Mutating a nanobody against acyl carrier protein

Target, acyl carrier protein from Hyphomicrobiales: MMDVTHNVRAAIQEALQSILERPVELEPEMNIVADFGMDSMAIMDFCMALEDRFDVSIPLDKMAEIESVQDLSRTIETLLAKG

Starting nanobody binder, numbered sequentially: EVQLVESGGGLVQAGDSLRLSCTASGRSVDRLAIAWFRQAPGKEREFVSVILARYGATDYADSVRGRFSISADSAKNTVYLQMNSLKPEDTAVYYCAVGRPLRYLSRYSVEGYDHWGQGTQVTVSS

Predicted complex (target, then binder):
Amino acid sequence: MMDVTHNVRAAIQEALQSILERPVELEPEMNIVADFGMDSMAIMDFCMALEDRFDVSIPLDKMAEIESVQDLSRTIETLLAKG
Amino acid sequence: EVQLVESGGGLVQAGDSLRLSCTASGRSVDRLAIAWFRQAPGKEREFVSVILARYGATDYADSVRGRFSISADSAKNTVYLQMNSLKPEDTAVYYCAVGRPLRYLSRYSVEGYDHWGQGTQVTVSS
Repeated sequence: MMDVTHNVRAAIQEALQSILERPVELEPEMNIVADFGMDSMAIMDFCMALEDRFDVSIPLDKMAEIESVQDLSRTIETLLAKG
Repeated sequence: EVQLVESGGGLVQAGDSLRLSCTASGRSVDRLAIAWFRQAPGKEREFVSVILARYGATDYADSVRGRFSISADSAKNTVYLQMNSLKPEDTAVYYCAVGRPLRYLSRYSVEGYDHWGQGTQVTVSS
């Protein structure tokens, strides 16, 4: 339970560091679109990598609602809990 | 682990169309970025097109935009490159490739890809 939340946040941080090619210190309120300089293709590639890692599929309408790191983390955690 | 098999190449006349296929095994195309690259004699491999099938996201090199169309059939685990209005300068070996995870900045270059098919020859005579 505690490990799931830590693992999701760690995976988000690792993915951002790989895409940005620099260290990232993740804060829950950071905006995935605005704060990291990613275009729409980069954001989709980022999300696809997370879906693959956790073997989840974020519904596309839910994808459009995700703004912050915390939104993304909660969404993945919710999907993992159902499966 | 993932394996890619290209098919559909051949010899055609300028103005003709061809459709290339890239069938993946080992992993679902819905979990992959799949691209086509091509290599003409004496030149480096160059980006042609990419698809993220999960999201329906596509992009193209400027030299083929409007003439080529990339698509996916997830049920057949296959990506297609529809090549219309072919020109002699499209002559090349065409390769499909699987994108490295999280290497978006390299999406348009060979270093963004780590699994490659064997290639299929396309020859366009004038």

All structures and binding effects here come from computation, not measurement.

1. Does mutating binder arginine 54 to tyrosine leave less affinity than the starting design has? Prediction: Yes, far less. In CDR2, Arg54 forms a salt bridge with target Glu51 and a hydrogen bond to the backbone of target Ile58. The mutant has no reliable bound structure, plausibly because tyrosine lacks the positive charge.

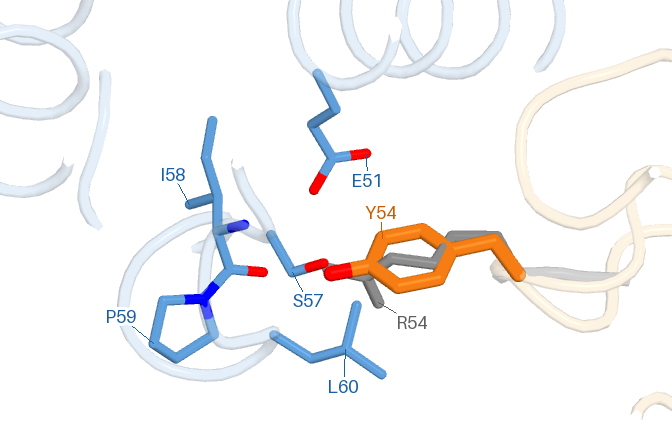
Arginine 54 (gray) to tyrosine (orange), overlaid on the earlier pose near target Glu51 and Ile58 (blue). Dashes in these pictures mark polar contacts in a single prediction; only those that persist from model to model count as bonds in the text.

2. Would the binder do better or worse with arginine 31 to isoleucine and leucine 52 to methionine? Prediction: Far worse. Arg31 in CDR1 pairs with target Asp55 and hydrogen-bonds to the target backbone at Glu51 and Val56, while Leu52 in CDR2 rests against target Met44, Asp45 and Met48. The mutant cannot be placed with confidence, and the two effects are not separated.

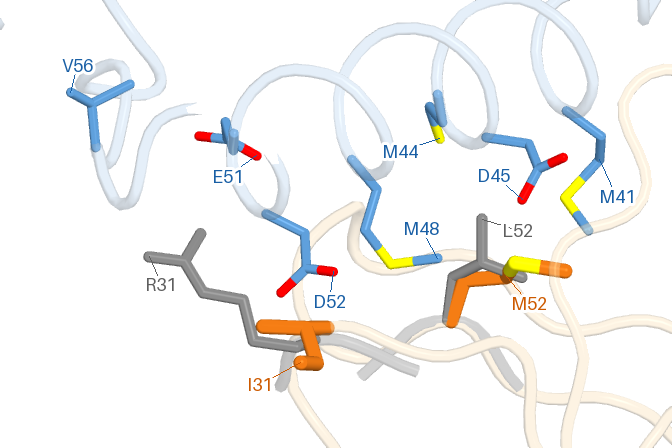
Arginine 31 to isoleucine and leucine 52 to methionine, overlaid near target Met48 and Glu51.

3. Relative to the running best, does leucine 105 to tyrosine make a tighter or looser binder? Prediction: Neither; affinity is about the same. This CDR3 position trades contact with target Glu21 for Ile19, and binder Ala57 picks up target Met41. The exchange seems even, so leucine stays.

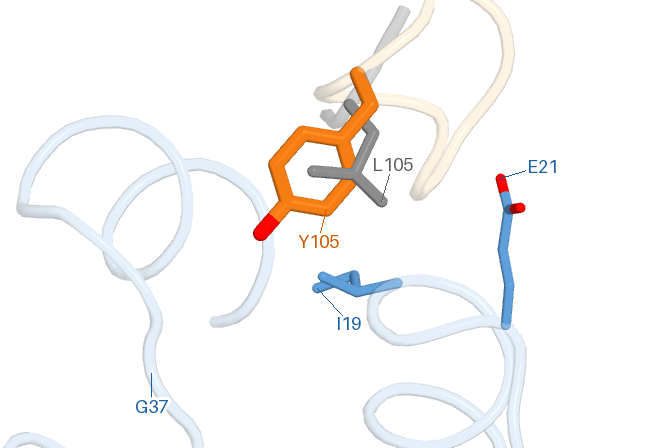
Leucine 105 to tyrosine, beside target Ile19 and Glu21.

4. Gain, loss or no change from binder arginine 31 to valine with arginine 107 to proline? Prediction: A large loss. The arginines form salt bridges with target Asp55 and Asp45, respectively, and neither replacement is charged. Proline may also distort CDR3, but there is no dependable structure to show it.

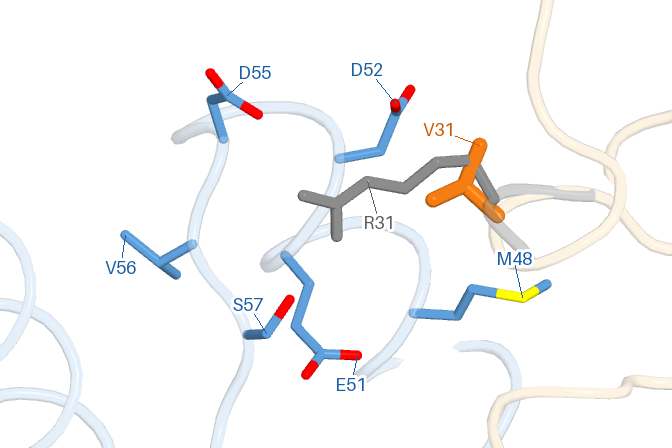
Arginine 31 to valine, overlaid near target Glu51 and Asp55.

5. Does the binder retain less affinity with tyrosine 55 to isoleucine and tyrosine 104 to aspartate? Prediction: Yes, much less. Tyr55 lies among target Met44, Met48, Leu60 and Met63 and hydrogen-bonds to Glu51; Tyr104 hydrogen-bonds to target Asp39. No convincing complex emerges. Isoleucine lacks tyrosine's reach and hydroxyl, and aspartate may be repelled by this acidic surface.

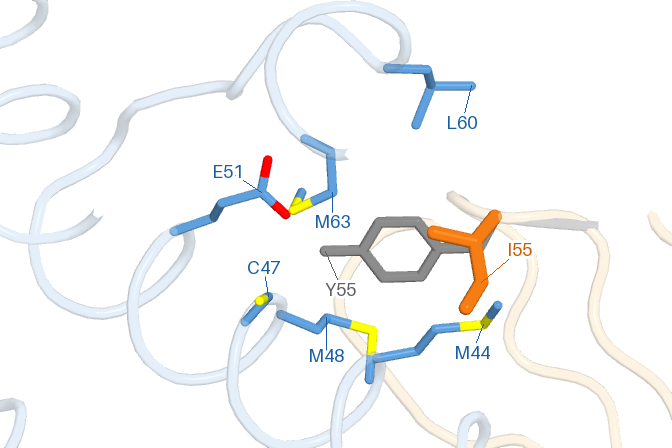
Tyrosine 55 to isoleucine, overlaid near target Met44, Met48 and Leu60.

6. Is binding better or worse with binder arginine 54 to threonine and tyrosine 55 to glutamate? Prediction: Worse; binding drops sharply. Both original residues bond to target Glu51. The mutant's placement is uncertain, but removing a positive charge and adding a negative one beside that acid and its hydrophobic neighbors is probably costly.

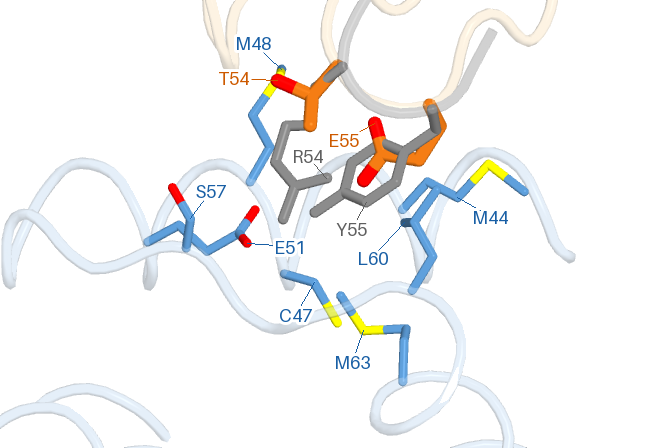
Arginine 54 to threonine and tyrosine 55 to glutamate, overlaid near target Met48 and Glu51.

7. Is the binder tighter or looser with arginine 31 to glycine? Prediction: Far looser. Glycine has no side chain to reach target Asp55 or the nearby backbone, and no trustworthy pose is found. This single mutation suggests that losing Arg31 could be enough to explain mutants 2 and 4.

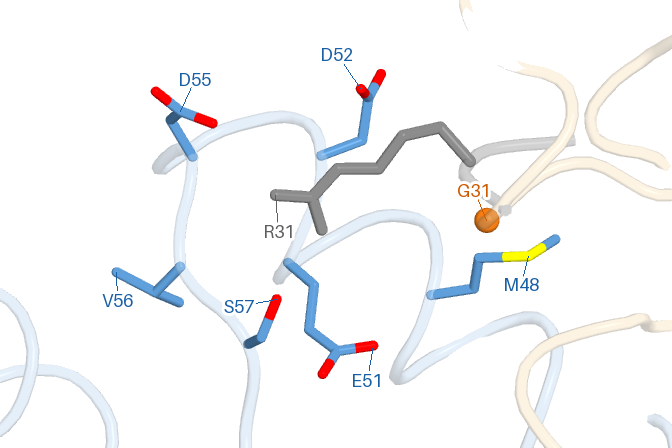
Arginine 31 to glycine, overlaid near target Glu51, Asp55 and Val56.

8. Gain, loss or no change from binder leucine 102 to valine? Prediction: Loss. Leu102 in CDR3 nestles against target Ala15, Ser18, Ile19 and Ala49. The shorter, beta-branched valine may fit this surface poorly, though its contacts cannot be assigned reliably.

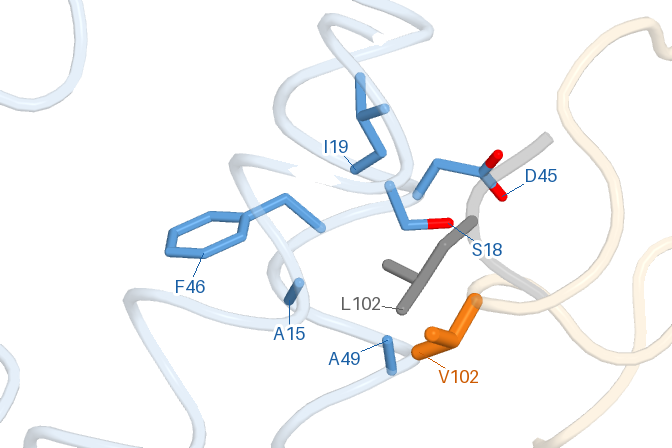
Leucine 102 to valine, near target Ala15, Ile19 and Ala49.

9. Does the binder retain less affinity with leucine 102 to glycine? Prediction: No, it holds more. Leucine's packing gives way to backbone hydrogen bonds with target Ser18 and Asp45, both in helices, and binder Ala57 gains target Met41. Glycine probably allows a close backbone approach that leucine and valine obstruct. This mutant becomes the running best.

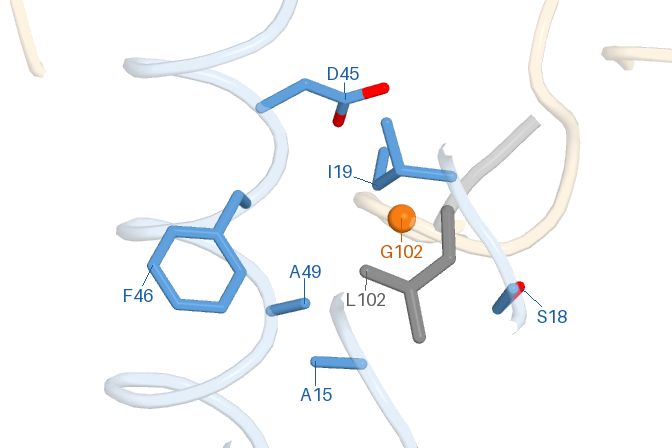
Leucine 102 to glycine, near target Ser18 and Asp45.

10. Would a binder with proline 101 to arginine and leucine 105 to asparagine bind better or worse than the running best? Prediction: Worse. Arg101 pairs with target Asp52 and Asn105 hydrogen-bonds to target Glu21, but proline's packing against target Met48 and Ala49 disappears. Among other shifts, binder Arg27 loses its own bridge to Asp52, so the new one may merely replace it.

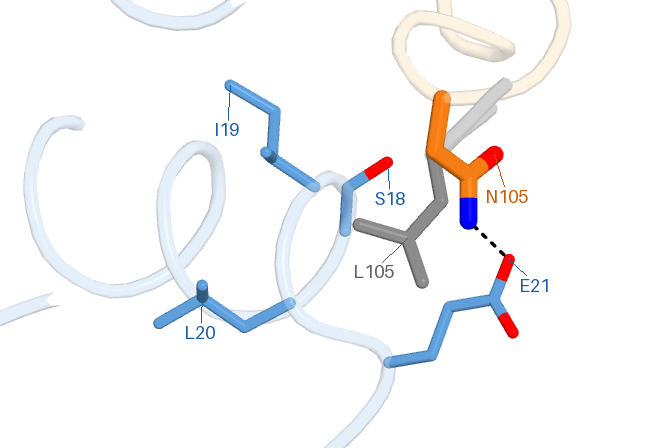
Leucine 105 to asparagine, beside target Glu21.

11. Do arginine 31 to serine and leucine 52 to tyrosine make the binder tighter or looser? Prediction: Looser. Ser31 only grazes target Met48, giving up arginine's salt bridge and hydrogen bonds. Tyr52 gains a hydrogen bond to target Asp45 but loses Met44. Mutant 7 makes the missing arginine a likely contributor.

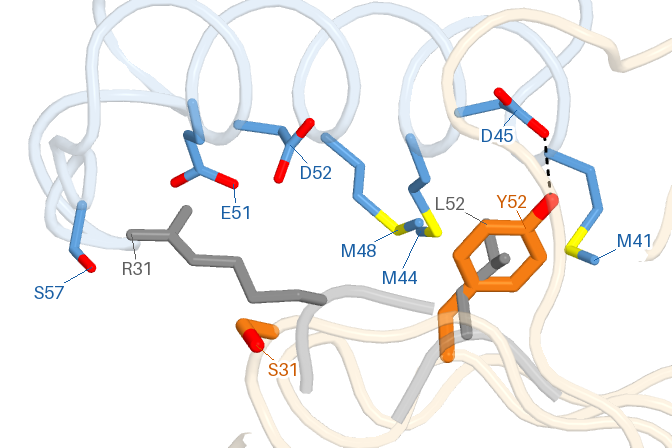
Arginine 31 to serine and leucine 52 to tyrosine, near target Asp45, Met48 and Glu51.

12. Gain, loss or no change from binder glycine 102 to histidine? Prediction: Loss. The backbone hydrogen bonds to target Ser18 and Asp45 vanish, and histidine merely brushes target Ala49. Again, a side chain here seems to hold the loop away.

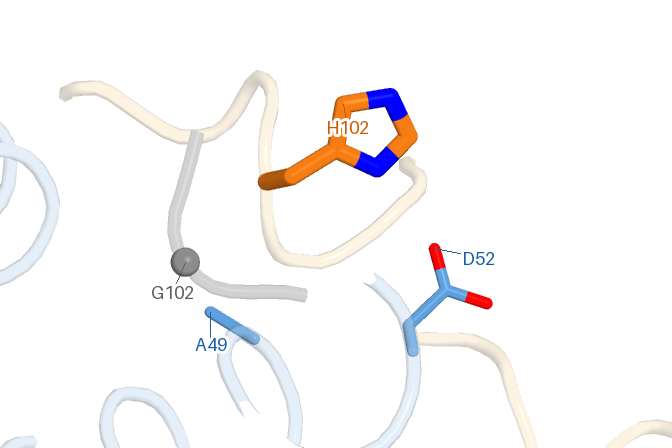
Glycine 102 to histidine, with the old binder overlaid on the new pose near target Ala49 and Asp52.

13. Is less affinity left after binder aspartate 59 to leucine and tyrosine 104 to isoleucine? Prediction: Yes, far less. In the running best, Asp59 hardly reaches target Met41, and Tyr104 only skims target Ile19 and Asp45. These light contacts do not explain the loss, and the mutant yields no reliable complex.

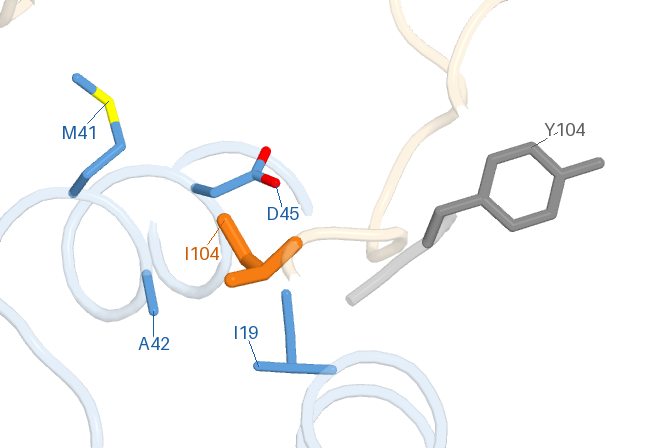
Tyrosine 104 to isoleucine, overlaid near target Ile19 and Asp45.

14. Would the binder do better or worse with alanine 33 to isoleucine? Prediction: Better; binding improves. Ala33 in CDR1 makes no consistent contact, whereas isoleucine reaches Met48 on a target helix. This hydrophobic packing apparently outweighs the lost contacts of binder Tyr55 with target Cys47 and binder Ala57 with target Met41. Ile33 joins Gly102 in the running best.

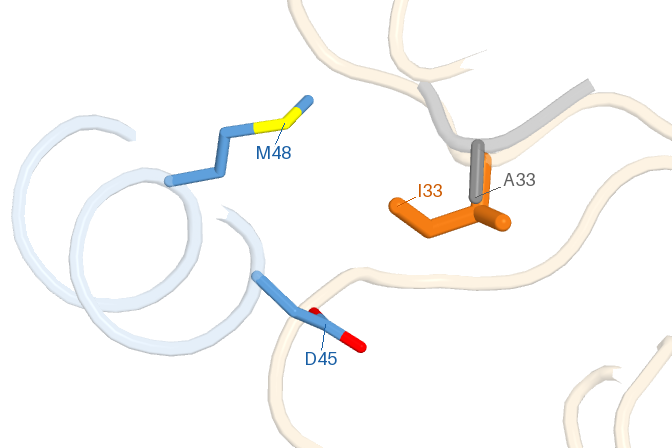
Alanine 33 to isoleucine, near target Asp45 and Met48.

15. Is the binder tighter or looser with threonine 58 to valine? Prediction: Neither; it roughly matches the running best. Both residues make only glancing contact with target Met41, so swapping a hydroxyl for a methyl seems to matter little. Threonine stays.

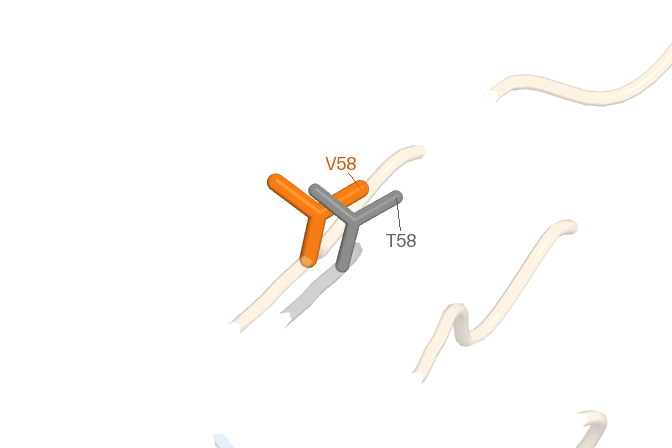
Threonine 58 to valine, with no target residue close enough to draw.

16. Gain, loss or no change from binder leucine 52 to arginine? Prediction: Loss. Arginine keeps contact with target Met44 and Met48 and adds a salt bridge to Asp45. However, binder Gly102 loses its hydrogen bond to that aspartate, and binder Arg31 loses its bond to the target Glu51 backbone. The new pairing may disrupt more than it supplies.

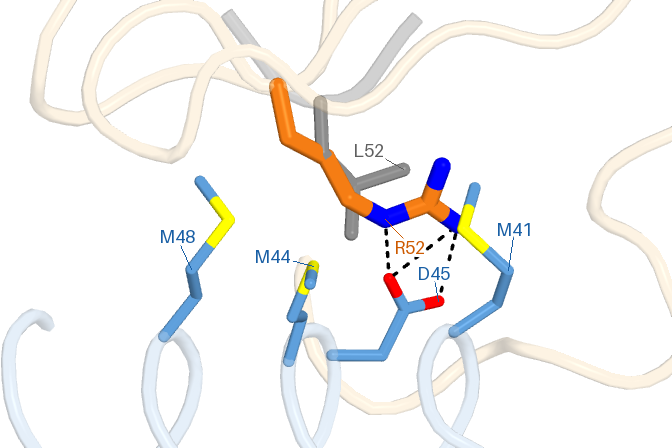
Leucine 52 to arginine, among target Met44, Asp45 and Met48.

17. Does the binder retain less affinity with leucine 32 to proline and arginine 54 to leucine? Prediction: Yes, much less. Leu32 scarcely meets target Met48, but Arg54 lies against it and bonds to target Glu51 and Ile58. The mutant has no dependable pose. Losing arginine probably hurts, as in mutant 1, and proline could also bend CDR1.

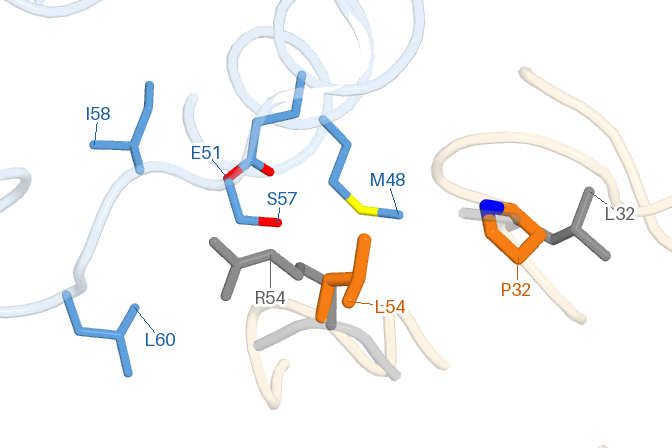
Leucine 32 to proline and arginine 54 to leucine, overlaid near target Met48, Glu51 and Ile58.

18. Is binding better or worse with binder alanine 57 to glycine and arginine 107 to lysine? Prediction: Better. Lysine preserves arginine's contact with target Met41 and salt bridge to Asp45, while glycine sits more lightly on target Met44 than alanine does. Binder Tyr55 regains target Cys47, and binder Tyr104 meets target Glu21. The smaller residues may let the loops settle, though neither can be credited alone. Both are kept.

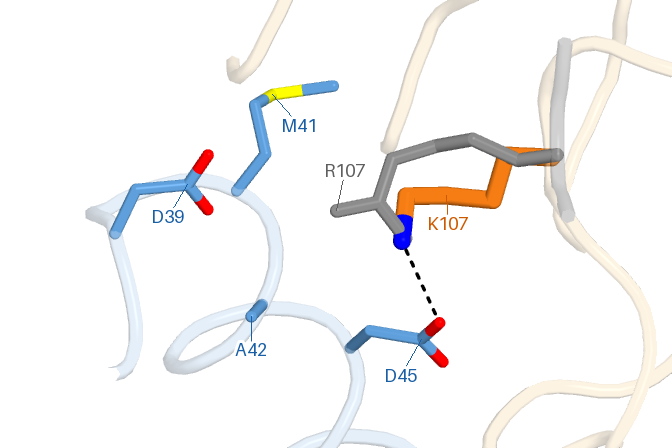
Arginine 107 to lysine, near target Met41 and Asp45.

The overall best combines alanine 33 to isoleucine, alanine 57 to glycine, leucine 102 to glycine and arginine 107 to lysine. It is predicted to bind far better than the start, with moderate confidence in its modelled interface.

Final sequence: EVQLVESGGGLVQAGDSLRLSCTASGRSVDRLIIAWFRQAPGKEREFVSVILARYGGTDYADSVRGRFSISADSAKNTVYLQMNSLKPEDTAVYYCAVGRPGRYLSKYSVEGYDHWGQGTQVTVSS

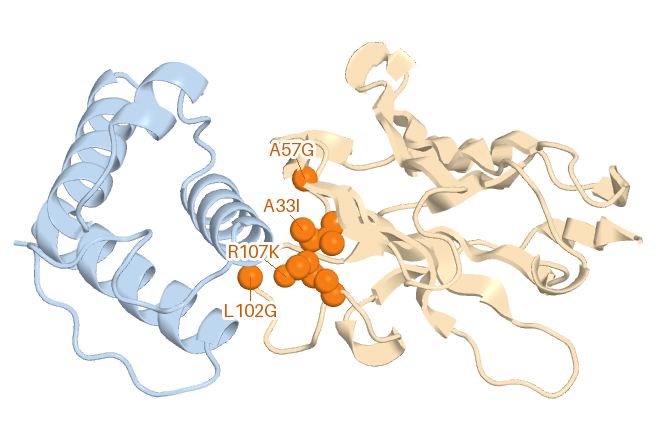
The whole final complex, with the target pale blue, the binder pale orange and the mutated side chains as orange spheres.

Against this target, the predictions favor a hydrophobic center surrounded by positive charges. Binder Ile33, Leu52, Tyr55 and Pro101 cover target Met48 and its neighbors, with Tyr55 also bonding to target Glu51. Binder positions 31 and 54 favor arginine, which engages both a target acid and the target backbone. Binder Arg27 and Arg100 pair with target Asp52, and a positive side chain at binder position 107 meets target Asp45. At binder position 102, glycine is preferred, its backbone supplying the hydrogen bonds. The predictions argue against removing Arg31 or Arg54, putting a side chain back at 102, or adding salt bridges that displace existing bonds. Replacing binder Tyr55 or Tyr104 also looks risky, although that evidence comes only from paired mutations.